The target was a DUF4283 domain-containing protein from Fagaceae, possibly a single domain of it.

Target sequence: MEKNSLVNTGLVGKLLSDRVINKNVIKAIILKAWRTSKSVQIVDLKENIFFFKFACEGDKKRILELGPWNIEGFPLILKRWHQNLSIEDMDFSSIPIWI

Starting nanobody, numbered sequentially along the chain: DVQLVESGGGSVQAGGSLRLSCAASGRTSSLKTMAWFRQAPGKEREFVVAIILSVGLPSYADSVKGRFTISVDNAKDTVYLQMNSLKPEDTAVYYCAAKESSRLDSDEYAYWGLGTQVTVSS

Co-folded model of the target and the binder:
């Protein structure tokens, strides 16, 4: 069993998509873009909202800092997860735009 | 099939603590989410907490956040609910539930226990 009460090594991500996209395709594209030398567990939480559990804190920090991410033409907005944080309280309304 | 058995209920005074257990048996490898619900007399059953088993990610109802902690022992197919700082309004029958989906926006739990009574007196 994982010790989820001590260390949070995950991110919550929302794909800002206005259309239905195959979730397995999206997951495969994300893993390829993130340079997946170590596995990342991807769990469906809600429509277009995923939890990403990283194997180490360094990978999580790097992926968070390398944003903004664009997957299949849609922004993927990533937020840190903390144990007392509700997913409903996370603000995904901002879209970073970079050239 | 899956069977869920709750235990650890009882009576305690306000401010006290209890620890509930839910042991799962049968085809447990198909389960992705386990949860606790509760129902007080004359009220609708309400969500308390869920945990996504593969990653240990919990999601708490606002009314219990900070007071209750869910944990899981995958080796024994058992989830625990540590309930601290109990209040009279926590009095209810607590039900363990499980489903084969990790989705938090679905209330369709396929498997339910028979419940365990928690009574918190003032």
């Amino acid at each position: 069993m994982e010790k989820n009460s001590l260390v949070n090594t995950g991110l919550v991500g929302k794909l800002l998509s206005d259309r239905v996209i195959n979730k397995n395709v999206i997951k495969a594209i994300i893993l390829k873009a993130w340079r997946t030398s170590k596995s990342v567990q991807i769990v469906d939480l809600k429509e277009n909202i995923f939890f990403f559990k990283f194997a180490c804190e360094g990978d999580k920090k790097r992926i968070l800092e390398l944003g903004p991410w664009n997957i299949e033409g849609f922004p993927l907005i990533l937020k840190r997860w903390h144990q007392n944080l509700s997913i409903e309280d996370m603000d995904f309304s901002s879209i970073p735009i970079w050239i | 099939d899956v069977q869920l058995v709750e235990s650890g209920g009882g009576s305690v005074q306000a401010g006290g603590s209890l620890r509930l257990s839910c042991a799962a048996s049968g085809r447990t490898s198909s389960l992705k989410t386990m949860a606790w619900f509760r129902q007080a007399p004359g009220k609708e059953r309400e969500f308390v907490v869920a945990i996504i088993l593969s990653v240990g990610l919990p999601s708490y109802a606002d009314s219990v956040k900070g007071r209750f902690t869910i944990s899981v022992d995958n080796a024994k197919d058992t989830v625990y609910l540590q309930m601290n700082s109990l209040k009279p309004e926590d009095t209810a029958v607590y039900y363990c539930a499980a489903k084969e989906s990790s989705r938090l926006d679905s209330d369709e739990y396929a498997y339910w226990g028979l419940g365990t009574q928690v009574t918190v007196s003032s």

All structures were computed, and every effect was inferred by comparing predicted interfaces rather than by measurement.

The first candidate combined S54->L and V55->G in CDR2 with L104->S in CDR3, and was predicted to weaken binding greatly. In the starting nanobody, S54 had only grazed target Q41 and V43, whereas V55 had rested against both and against target F51 and K53. Binder L104 had formed a backbone-to-backbone hydrogen bond with target L45 and touched target I87. The candidate could not be placed reliably on the target. Removing hydrophobic side chains from both loops was a plausible cause, but the three effects could not be separated. The starting sequence remained the working design.

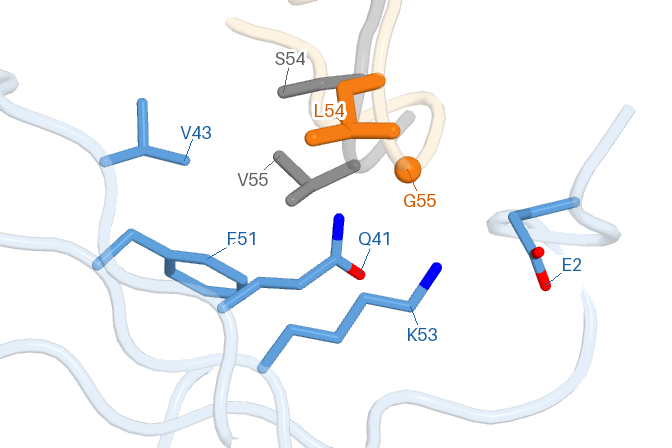
V55->G and S54->L overlaid on the earlier pose near target Q41, V43, F51 and K53, with old side chains in gray, new ones in orange and target residues in blue. Throughout, dashed lines are the polar contacts of just the one model drawn; some don't hold up in repeat predictions, and the text doesn't count them.

The V55->Y candidate was expected to show weaker binding than the working design. The tyrosine still met target V43, F51 and K53, but lost target Q41, and the nanobody shifted. Binder I52 moved from target V43 to L45, while binder P58 reached target L85 and S86. The large ring may have been awkward to fit against this strand surface, and the new contacts apparently did not compensate. Valine was retained.

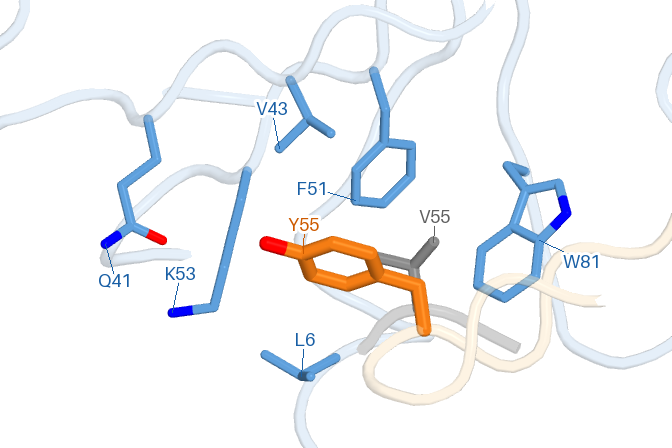
V55->Y near target Q41, V43, F51 and K53, with the old binder overlaid on the new pose.

When S102->I was modeled in CDR3, the complex was strongly destabilized. The serine had hydrogen-bonded to the backbone of target D44, and with isoleucine no dependable binding arrangement emerged. An isoleucine side chain cannot form that bond, and it probably put nonpolar bulk against a backbone group that needed a polar partner. The replacement was rejected.

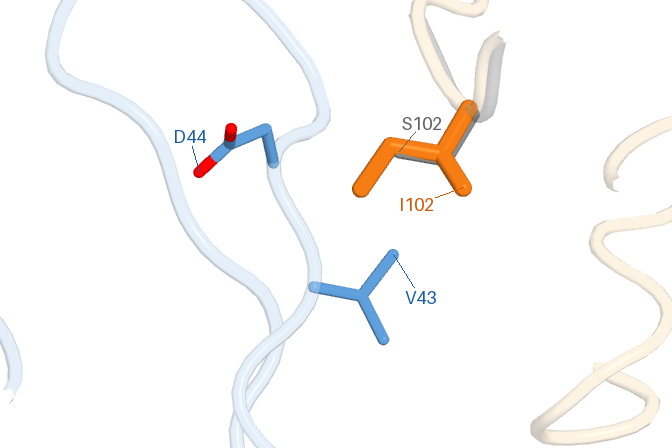
S102->I overlaid on the earlier pose beside target V43 and D44.

At the same position, the S102->N candidate seemed in the prediction to bind less strongly than the working design. Its placement was also uncertain, so nothing could be said to replace the serine's bond to target D44. Asparagine can form hydrogen bonds, but its amide is larger than a hydroxyl and reaches farther from the main chain. Polarity alone therefore appeared insufficient, and serine stayed.

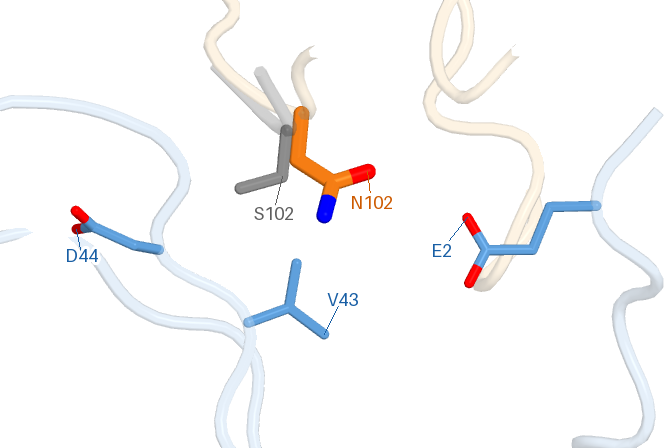
S102->N beside target E2, V43 and D44.

Given K32->G in CDR1, V55->I in CDR2 and A110->Q in CDR3 together, the model expected improved binding. Binder positions 32 and 110 had no persistent contact with the target before or after. I55 leaned on target F51, giving up the valine's contacts with target Q41, V43 and K53.

The pose also shifted. Binder L57 exchanged target L45 for I87, and binder I52 drew away from target V43. Binder P58 settled against target S86 and formed a main-chain hydrogen bond with target I87. This added anchorage for CDR2 may have accounted for the gain, although no single replacement could be credited. All three were carried into the new working design.

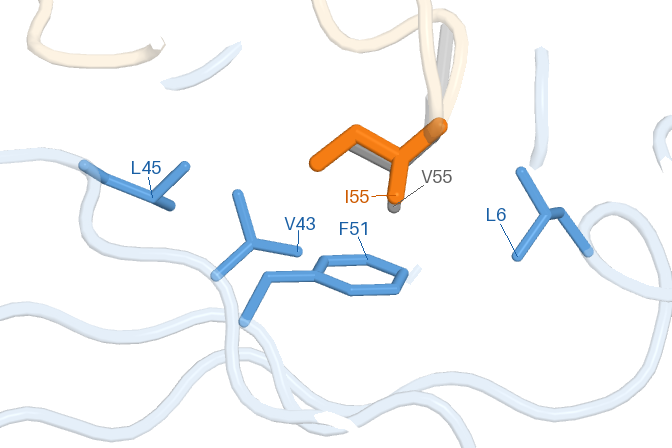
V55->I near target L6, V43, L45 and F51, with the old binder overlaid on the new pose.

S54->I in CDR2 was predicted to weaken binding sharply. The serine had lain at the edge of contact with target V43, and the isoleucine merely brushed target Q41. The larger changes occurred elsewhere: binder L57 gained target S86 but left target F51, and binder S102 lost its hydrogen bond to target D44. A bulky, branched residue here probably disturbed the seating of both loops while adding little contact of its own. It was not kept.

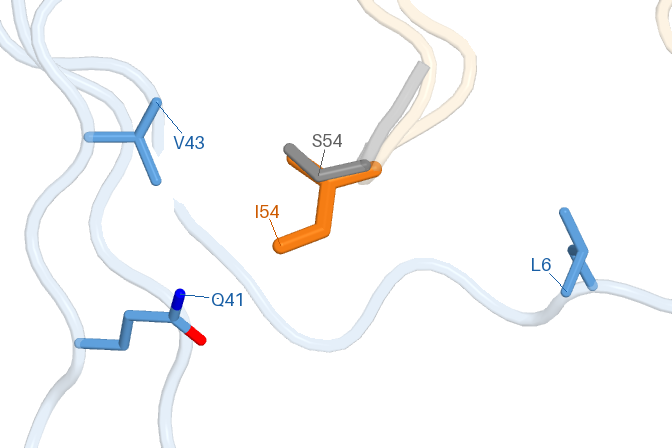
S54->I near target L6, Q41 and V43.

The S102->T candidate in CDR3 was expected to show stronger binding than the working design. Threonine preserved the hydrogen bond to the backbone of target D44 and added contact with target V43, presumably through its methyl group. Together with the isoleucine and asparagine results, this suggested that the position needed a hydroxyl close to the main chain, with room for a little nonpolar bulk beside it. T102 entered the working design.

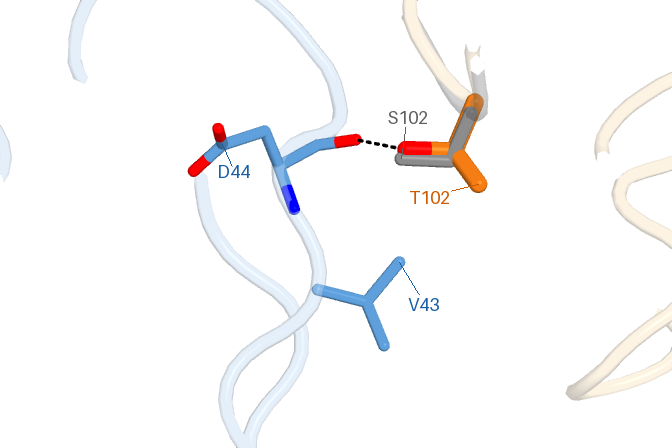
S102->T beside target V43 and D44.

When G32->K was modeled, restoring the original CDR1 residue, the stability of the complex was essentially unaffected. Neither residue made lasting contact with the target. The reversal implied that K32->G had contributed little to the earlier combined gain, leaving V55->I, A110->Q or both as the likely source. The working design kept glycine.

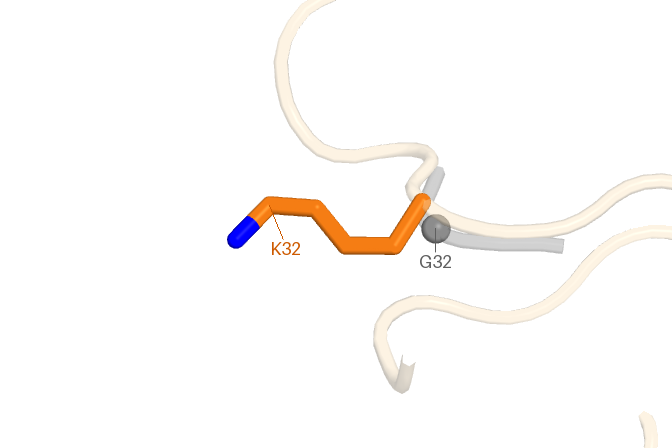
G32->K, with no target residue close enough to be drawn.

The P58->A candidate in CDR2 appeared, by prediction, to bind far less strongly than the working design. Proline had nestled against target L85 and S86 while its backbone bonded to that of target I87. Alanine made only glancing contact with these residues and target W81. The damage spread to its neighbors: binder L57 lost target I87, and framework residue Y60 lost both its contact with target S86 and its backbone hydrogen bond to target E88. The proline ring likely supplied a contact surface and also held this stretch in register with the target. Proline was retained.

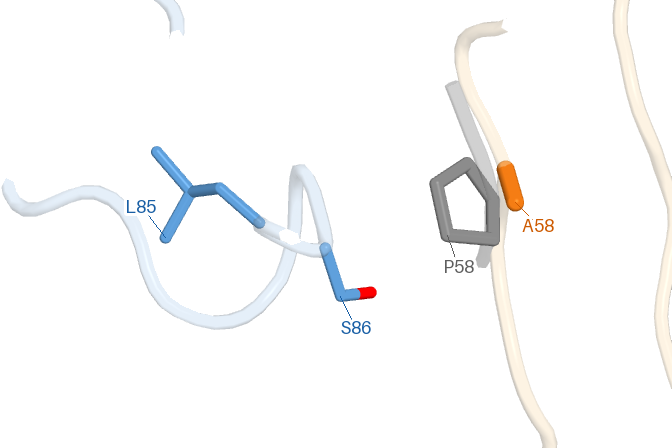
P58->A beside target L85 and S86.

Given L53->S in CDR2, the model expected binding to be about unaltered. Leucine had only skimmed target K3, and serine instead touched target M1. Trading one peripheral contact near the target's N-terminus for another seemed to matter little, despite the change in size and polarity. L53 remained in the working design.

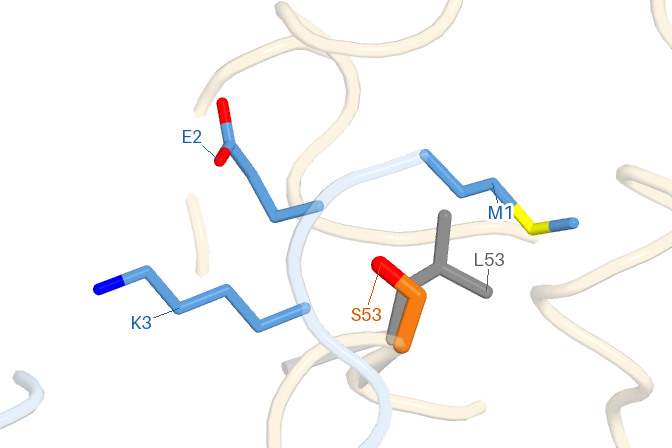
L53->S near target M1, E2 and K3.

P58->Y was predicted to weaken binding severely. Tyrosine lay loosely along target Q83 through I87, without the proline's close fit to target L85 and S86 or its backbone bond to target I87. As with alanine, binder L57 lost target I87, and binder Y60 lost target S86 and E88. Because a smaller and a larger residue produced the same losses, proline's shape and backbone constraint probably mattered more than side-chain volume. The candidate was discarded.

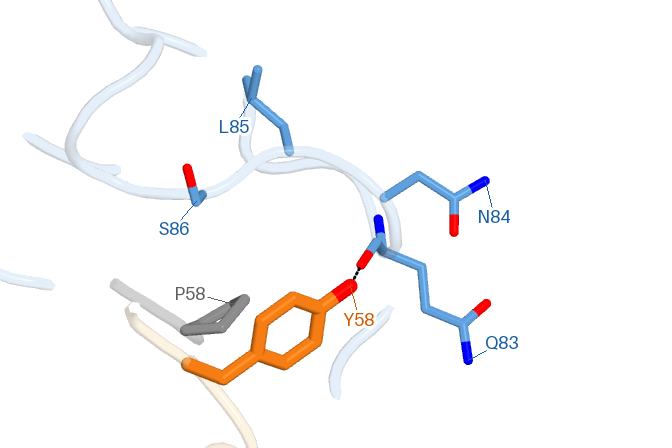
P58->Y beside target Q83, N84, L85 and S86.

The R103->Y candidate in CDR3 was expected to show weaker binding than the working design. Arginine had lain against target D44 and K46 and formed a salt bridge with target E47, although it also sat near the positive charge of target K23. Tyrosine kept the contacts with target D44 and K46 but could not form the salt bridge, and binder D105 lost its hydrogen bond to the backbone of target E47. These interactions evidently outweighed any relief from charge repulsion, so arginine was kept.

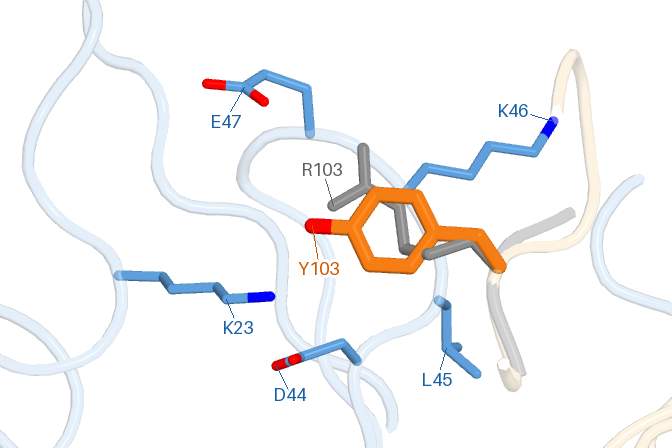
R103->Y among target K23, D44, L45, K46 and E47.

When S59->G was modeled in CDR2, the complex was markedly destabilized. Serine had hydrogen-bonded to target E88, whereas glycine made only marginal contact with target I87 and E88. Binder P58 also lost target L85, although binder L57 regained target L45. Removing the hydroxyl and making the backbone more flexible could both have loosened this segment. The working design was unchanged.

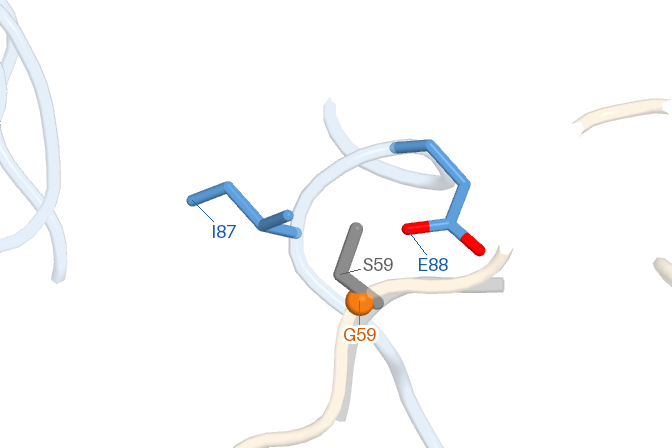
S59->G beside target I87 and E88.

The I55->S candidate in CDR2 seemed, in the computed complex, to bind much less strongly than the working design. Serine still touched target F51, but the surrounding contacts were rearranged. Binder S54 gained a backbone hydrogen bond to target K53, binder P58 traded target S86 for W81, and the backbone bond of binder Y60 moved from target E88 to S86. A small polar residue probably covered the phenylalanine ring poorly and let CDR2 slip. With the earlier tyrosine result, this pointed to a preference for a medium-sized aliphatic side chain, and isoleucine stayed.

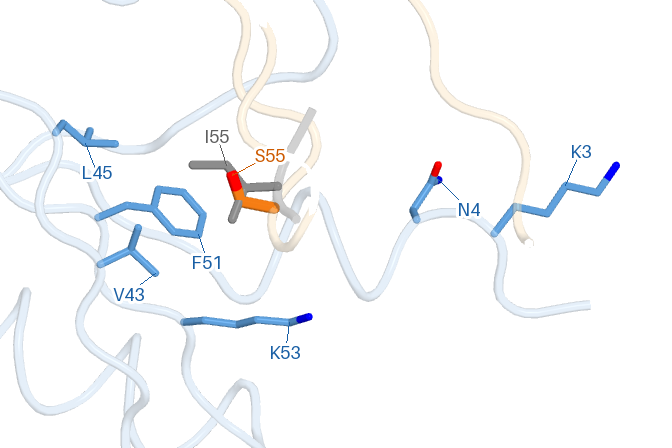
I55->S near target V43, L45, F51 and K53.

Given Y109->R in CDR3, the model expected greatly diminished binding. The tyrosine had made no consistent contact with the target, yet the arginine candidate could not be positioned with any certainty. Interface contacts did not explain this result. Y109 may have supported the conformation of CDR3 from within the nanobody, and it was retained.

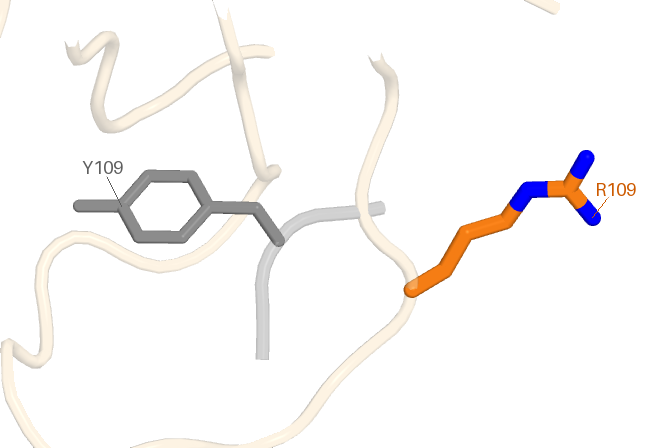
Y109->R overlaid on the earlier pose, with no target residue close enough to be drawn.

I52->V in CDR2 was predicted to strengthen binding. Both residues made only faint contact with target V43 and L45, so the contacts offered no clear explanation. The shorter side chain may have eased crowding between the loop and the target. V52 was adopted into the working design.

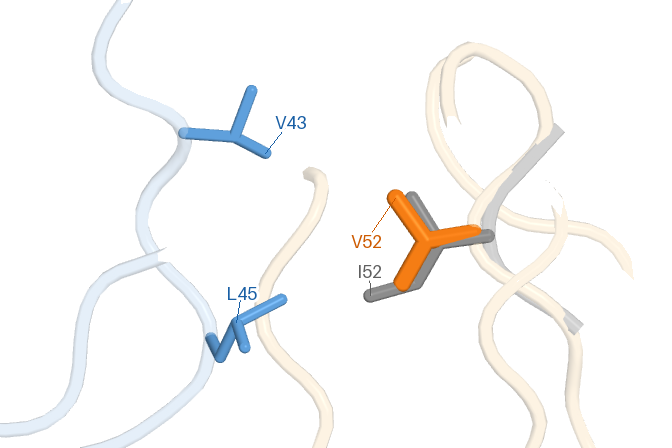
I52->V near target V43 and L45.

The best design overall carried K32->G, I52->V, V55->I, S102->T and A110->Q. It was predicted to bind far better than the starting nanobody, and its interface was modeled with confidence.

Final sequence: DVQLVESGGGSVQAGGSLRLSCAASGRTSSLGTMAWFRQAPGKEREFVVAIVLSIGLPSYADSVKGRFTISVDNAKDTVYLQMNSLKPEDTAVYYCAAKESTRLDSDEYQYWGLGTQVTVSS

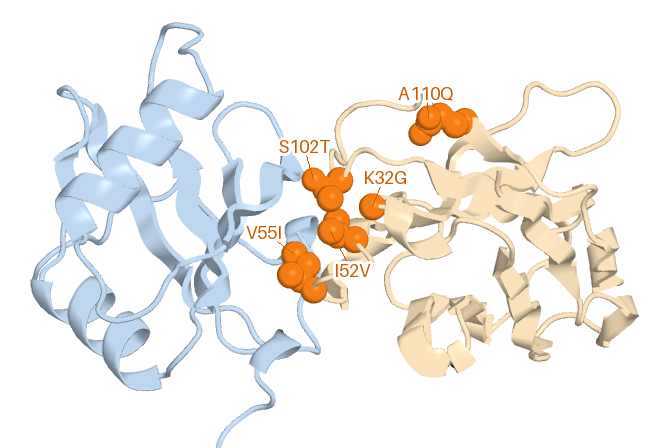
The whole final complex, with the target in pale blue, the binder in pale orange and the side chains that differ from the start as orange spheres.

Overall, the predictions favored a binder that gripped two stretches of this target. Along target V43 to E47, CDR3 did best with a small hydroxyl-bearing residue at 102, preferably threonine, which bonded to the target D44 backbone and touched V43. Arginine was preferred at 103, opposite target E47. Binder L104 paired with the backbone of target L45 and touched target K46 and I87, and binder D105 bonded to the target E47 backbone, although neither was varied alone.

Along target L85 to D89, the predictions favored proline at binder position 58 and a hydrogen-bonding serine at 59. The framework extended this contact, with Y60 against target S86 and E88 and K65 in a salt bridge with target D89. Between the two stretches, the aliphatic binder residues I55 and L57 covered target F51, with L57 also reaching target W81 and I87. Valine was preferred to isoleucine at binder position 52, while 32 and 53 tolerated the alternatives tried.

The binder changes that the predictions argued against were a bulky hydrophobic residue at 54, tyrosine or serine at 55, loss of the proline at 58, glycine at 59, a side chain lacking the short hydroxyl at 102, and loss of the charge at 103. They also favored keeping Y109, even though it made no steady contribution to the contact surface.